Mutating a nanobody against a GIY-YIG nuclease family protein

The starting design was a nanobody modelled with all three CDR loops against its target, a GIY-YIG nuclease family protein from the Bacteroidota/Chlorobiota group.

Target sequence: MQKYFVYILQSDRGRHYIGQTSDLERRITEHNTPHNGFTGTTEKWEIQDYIEMPNRHEAMVLEHHLKKLKNWRKALKYLKELKMKK

Starting nanobody, numbered sequentially rather than by an antibody scheme: QVQLQESGGGLVQAGGSLRLSCTASGRISPLYAMGWFRQAPGKDREFVAAISWSGTRTDNAGSVKGRFTISRDNAKNTVYLQMNSLKPEDTAVYYCAARQGFSSRGAEDVVYWGQGTQVTVSS

In CDR1, R27 formed a salt bridge with target E25 on a helix, and L31 rested against target L24 and Y50. CDR2 hydrogen-bonded to target E46 and Q10. In CDR3, F102 and S103 paired backbone to backbone with the target strand at I47 and Q48, while E108 and D109 made salt bridges with target K80.

All structures here, and every gain, loss or lack of change, were computed rather than measured. Each trial was compared with the template, the best design up to that point.

The first trial combined S to G at position 52 with S to N at position 104, and ranked better. G52 gave up the serine's hydrogen bond to target E46, and N104 only grazed target Q48 and K80. These contacts did not explain the gain, and neither mutation was tested alone. Both entered the template.

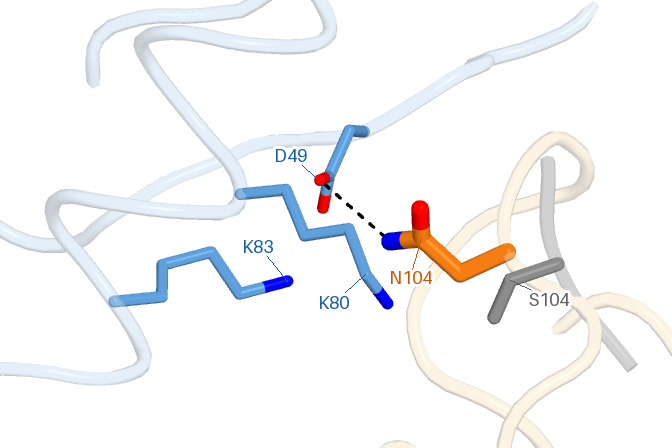
S to N at position 104 near target D49, K80 and K83, with the old side chain gray, the new one orange and target residues blue. Only one of the repeated predictions is pictured each time, with dashes for its possible hydrogen bonds; the text goes by what most predictions agree on, which may be fewer bonds.

L to V at position 31 was predicted to improve binding and was kept. Valine retained the contacts with target L24 and Y50 and added E25 and I47, while binder P30 reached target I28. The shorter side chain probably let CDR1 settle closer to the helix.

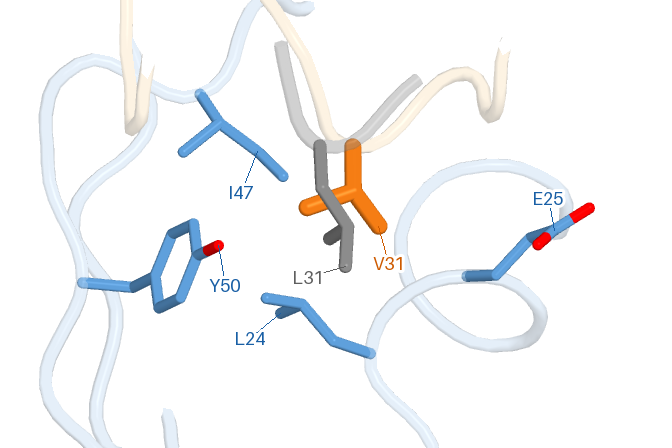
L to V at position 31 among target L24, E25, I47 and Y50.

Q to E at position 100 ranked worse. Glutamate gained a salt bridge with target K83 but lost the hydrogen bond to the backbone of target Y50, and binder P30 left target I28. In this setting, the new charge pair apparently did not cover those losses.

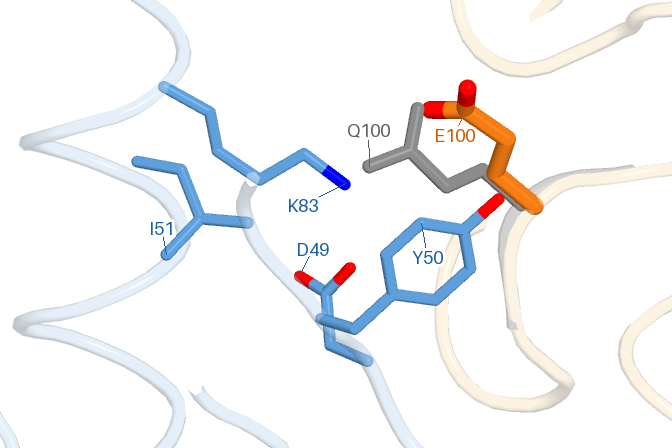
Q to E at position 100 beside target D49, Y50 and K83.

F to E at position 102 came out far behind in the prediction. The backbone bond to target I47 disappeared, as did those from binder S103 to target Q48 and binder Q100 to target Y50. Although main-chain atoms made the strand pairing, the aromatic ring may have held them in place.

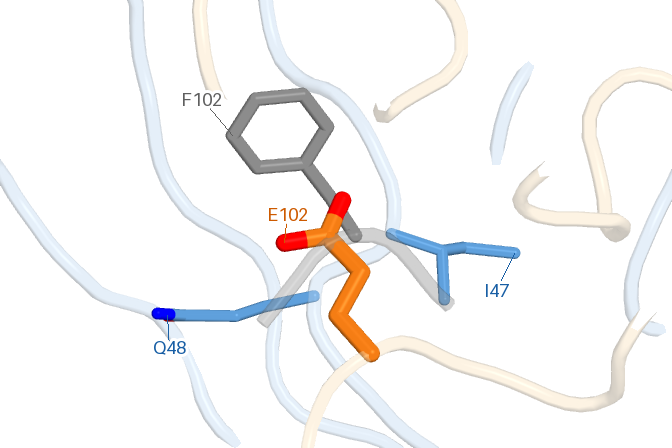
F to E at position 102 next to target I47 and Q48.

Three mutations together, S to D at position 29, V to A at position 31 and G to S at position 101, ranked far worse. No reliable binding pose emerged, so the cause remained open. Aspartate might have repelled target E25, which S29 had hydrogen-bonded, and alanine offered less surface for packing.

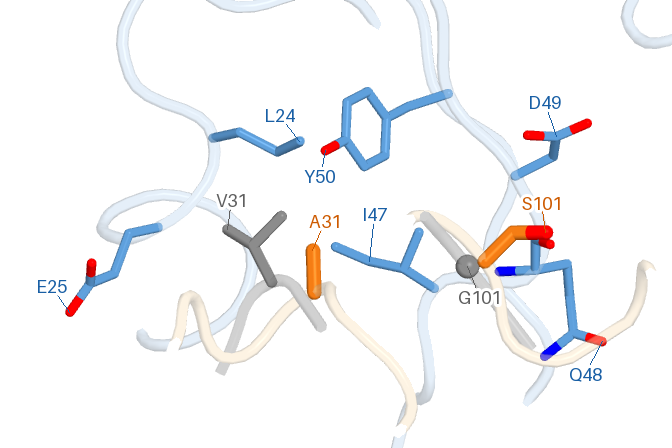
V to A at position 31 and G to S at position 101, overlaid on the template's pose near target L24, E25 and I47 to Y50.

S to L at position 103 was computed to be strongly unfavorable. Leucine preserved the main-chain pairing with target Q48 and the packing against Q48 and L76. It lacked the hydroxyl that had also bonded to that backbone, suggesting a site better suited to a small polar residue.

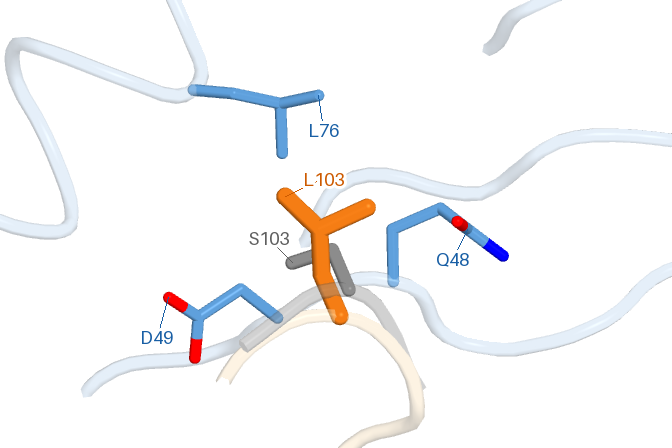
S to L at position 103 near target Q48, D49 and L76.

P to R at position 30 was predicted to impair binding severely. Proline had nestled against target E25 and I28, whereas the arginine variant could not be placed with confidence. Proline's compact ring may have both fitted the helix surface and stiffened the loop.

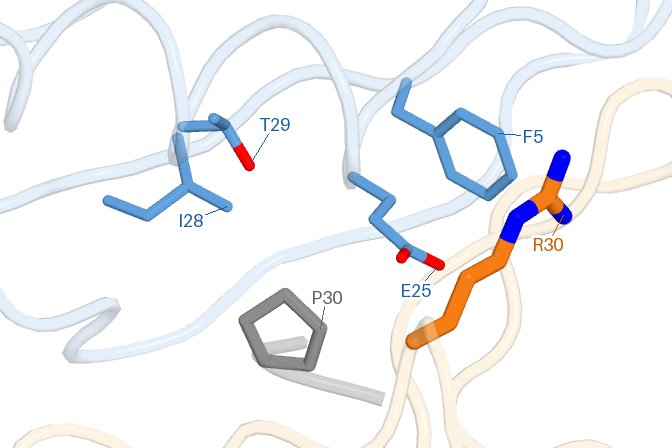
P to R at position 30, overlaid on the template's pose near target E25, I28 and T29.

With S to G at position 29, the design ranked far worse. The hydrogen bond to target E25 vanished, and binder V31 lost touch with target Y50. The serine therefore seemed to anchor CDR1 and help position the residues after it.

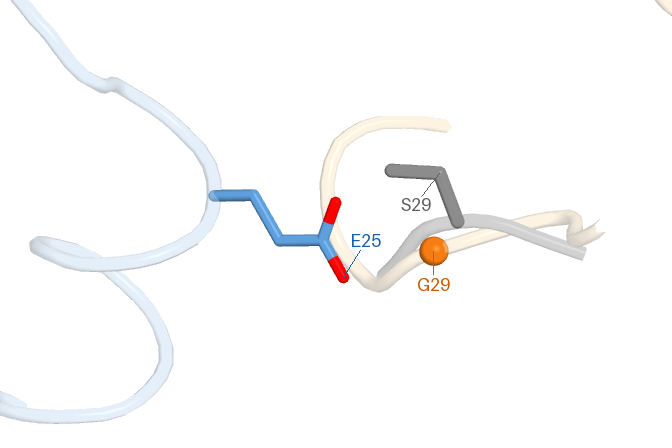
S to G at position 29 opposite target E25.

Pairing R to N at position 57 with Q to E at position 100 came out far behind in the prediction. N57 lost arginine's hold on target Q10 and merely rested against target E46. E100 again traded the bond to the target Y50 backbone for a salt bridge with K83. Each loop had thus surrendered a hydrogen bond, a plausible reason for the drop.

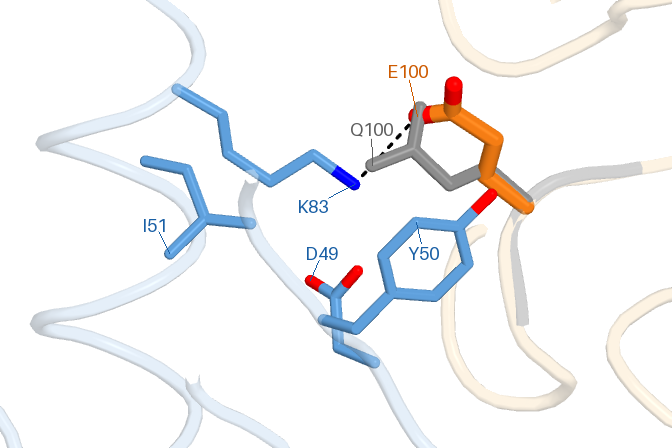
Q to E at position 100 with target D49, Y50, I51 and K83.

G to S at position 101, now alone, ranked worse. Serine added a hydrogen bond to the target Q48 backbone and packed against D49. However, binder Q100, F102 and S103 each lost a bond to the target's main chain, so even a small side chain appeared to disturb the strand pairing.

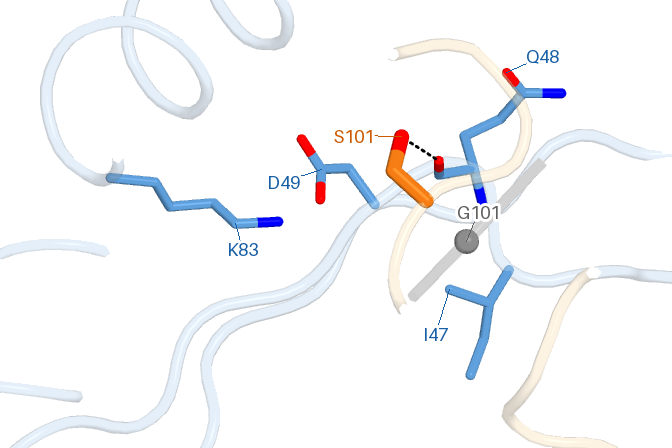
G to S at position 101 beside target I47, Q48 and D49.

D to W at position 109 was computed to be unfavorable. In the template, aspartate lay near the like charge of target D49 but formed a salt bridge with target K83. Tryptophan only leaned on K83, and binder Q100 lost its bond to the target Y50 backbone. Removing the repulsion seemingly did not offset this.

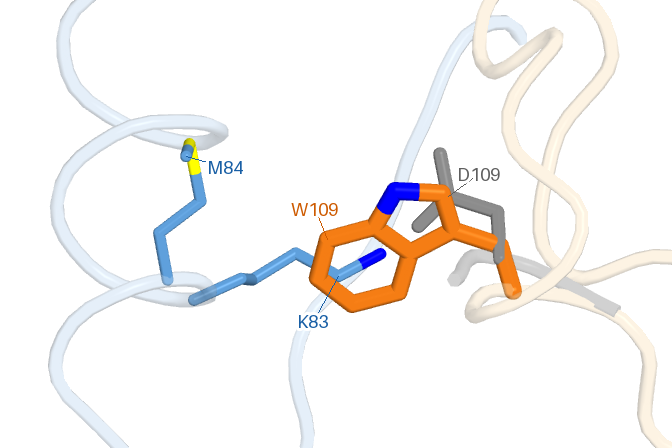
D to W at position 109 near target K83 and M84.

The next trial joined S to Y at position 54, R to N at position 57 and Q to E at position 100, and ranked better. Y54 spread across target N32, K44 and E46. N57 now hydrogen-bonded to target Q10 and E46, binder G55 and T56 added backbone bonds to E46, and E100 paired with target K83.

The other two mutations had fared badly on this same template without the tyrosine, so Y54 made the difference in this combination. Its broad ring probably seated CDR2 so that the short asparagine could find partners. All three were carried forward.

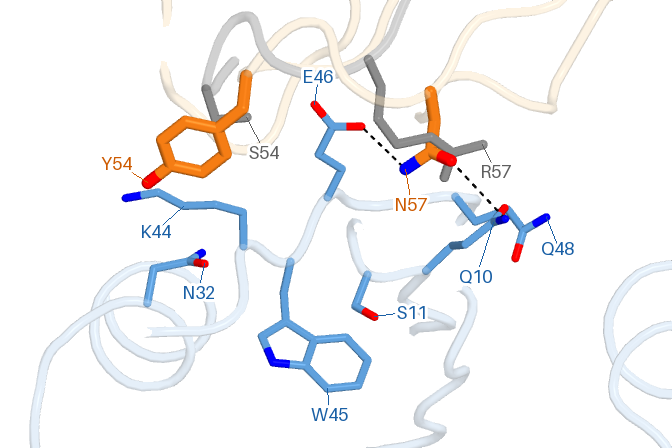
S to Y at position 54 and R to N at position 57 near target Q10, N32, K44 and E46.

R to I at position 99 came out ahead in the prediction and joined the template. Neither residue made lasting contact with the target, so the effect was presumably indirect, perhaps through the shape of CDR3. Binder S103 and N104 gained hydrogen bonds to target K80, and S103 bonded to the target Q48 backbone, although E100 lost its salt bridge.

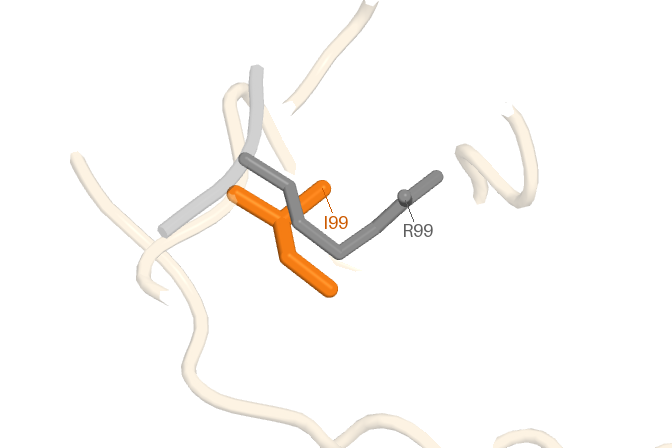
R to I at position 99, with no target residue close enough to draw.

T to I at position 56 ranked far worse. Isoleucine touched more of the target, including Q10 and S11, but could not make threonine's side-chain hydrogen bond to target E46. Binder N57 also lost its packing and backbone bond with target Q10. Extra nonpolar contact seemed a poor exchange in this polar patch.

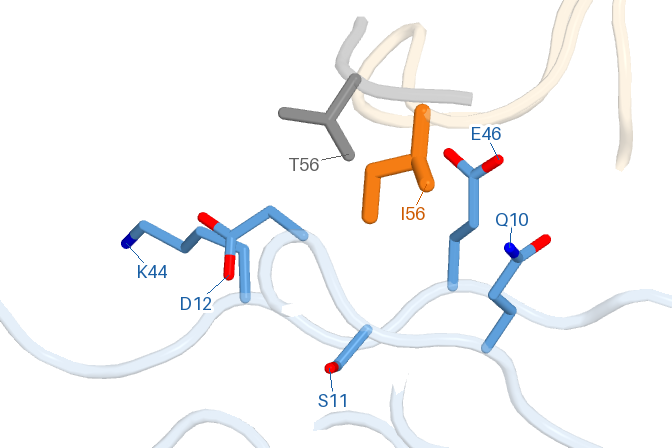
T to I at position 56 among target Q10, S11, D12 and E46.

R to G at position 27, together with V to L at position 31, was predicted to impair binding greatly. Glycine removed the salt bridge with target E25, leucine kept valine's contacts and added target I47, and binder N57 let go of target Q10. Both mutations may have contributed, since leucine had already ranked below valine.

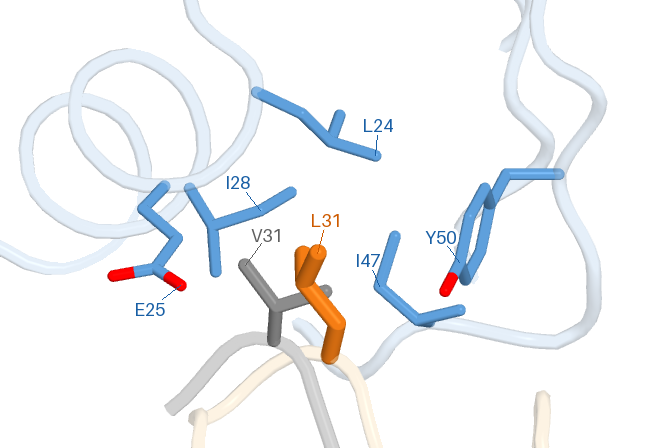
V to L at position 31 near target L24, E25, I47 and Y50.

S to Y at position 103 was computed to be highly unfavorable. Tyrosine packed against target Q48, L76 and K80 and kept the main-chain pairing, but lost serine's other hydrogen bonds to Q48 and K80. Binder N57 again left target Q10. As with leucine, bulk did not appear to replace a well-placed small hydroxyl.

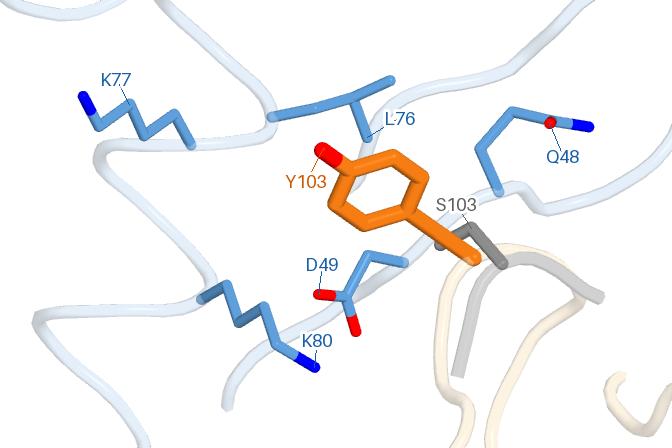
S to Y at position 103 beside target Q48, L76 and K80.

Combining P to A at position 30, G to P at position 101 and S to L at position 103 ranked far worse. The model gave no dependable pose, so no single mutation could be blamed. Each of these positions had, however, tolerated an earlier substitution poorly.

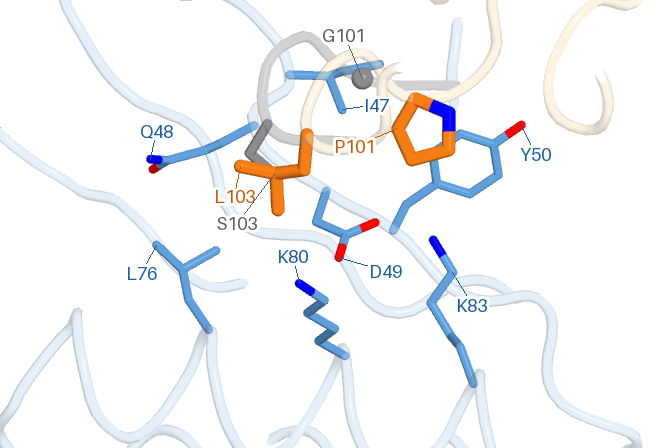
G to P at position 101 and S to L at position 103 near target I47 to Y50, L76 and K80.

The best design overall was the template formed by R to I at position 99, which also carried V31, G52, Y54, N57, E100 and N104. It ranked far better than the start, and its interface was predicted with confidence.

Final sequence: QVQLQESGGGLVQAGGSLRLSCTASGRISPVYAMGWFRQAPGKDREFVAAIGWYGTNTDNAGSVKGRFTISRDNAKNTVYLQMNSLKPEDTAVYYCAAIEGFSNRGAEDVVYWGQGTQVTVSS

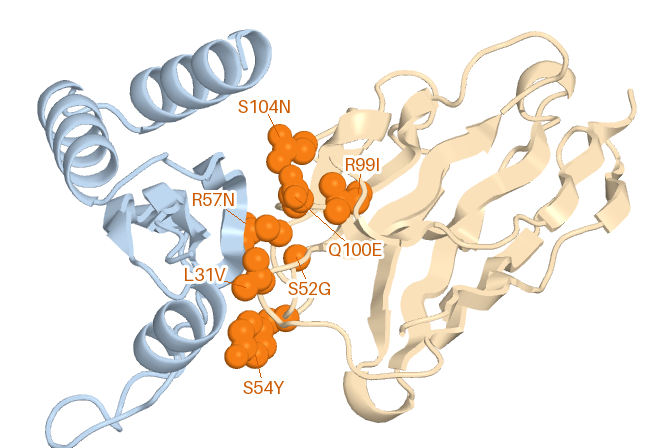
The final complex, with the target pale blue, the binder pale orange and side chains that differ from the start as orange spheres.

Overall, the predictions favored a binder that paired with the target strand at I47 and Q48, using glycine at position 101, aromatic F102 and small, polar S103, with S103 and N104 also bonding to target K80. Against the helix bearing target L24 and E25, they favored a hydroxyl at position 29, proline at 30 and compact, nonpolar valine at 31, with R27 supplying a positive charge. Around target E46 and Q10, they favored the ring of Y54, accompanied by the short hydrogen-bonding side chains of T56 and N57. Away from the target, isoleucine was preferred to arginine at position 99.

The changes to avoid, by these predictions, were added bulk at binder positions 101 and 103, an acidic residue at 102, arginine at 30, tryptophan at 109 and loss of the hydroxyl at 29 or 56. New contacts or salt bridges were seldom computed to help when they came at the cost of hydrogen bonds to the target's backbone.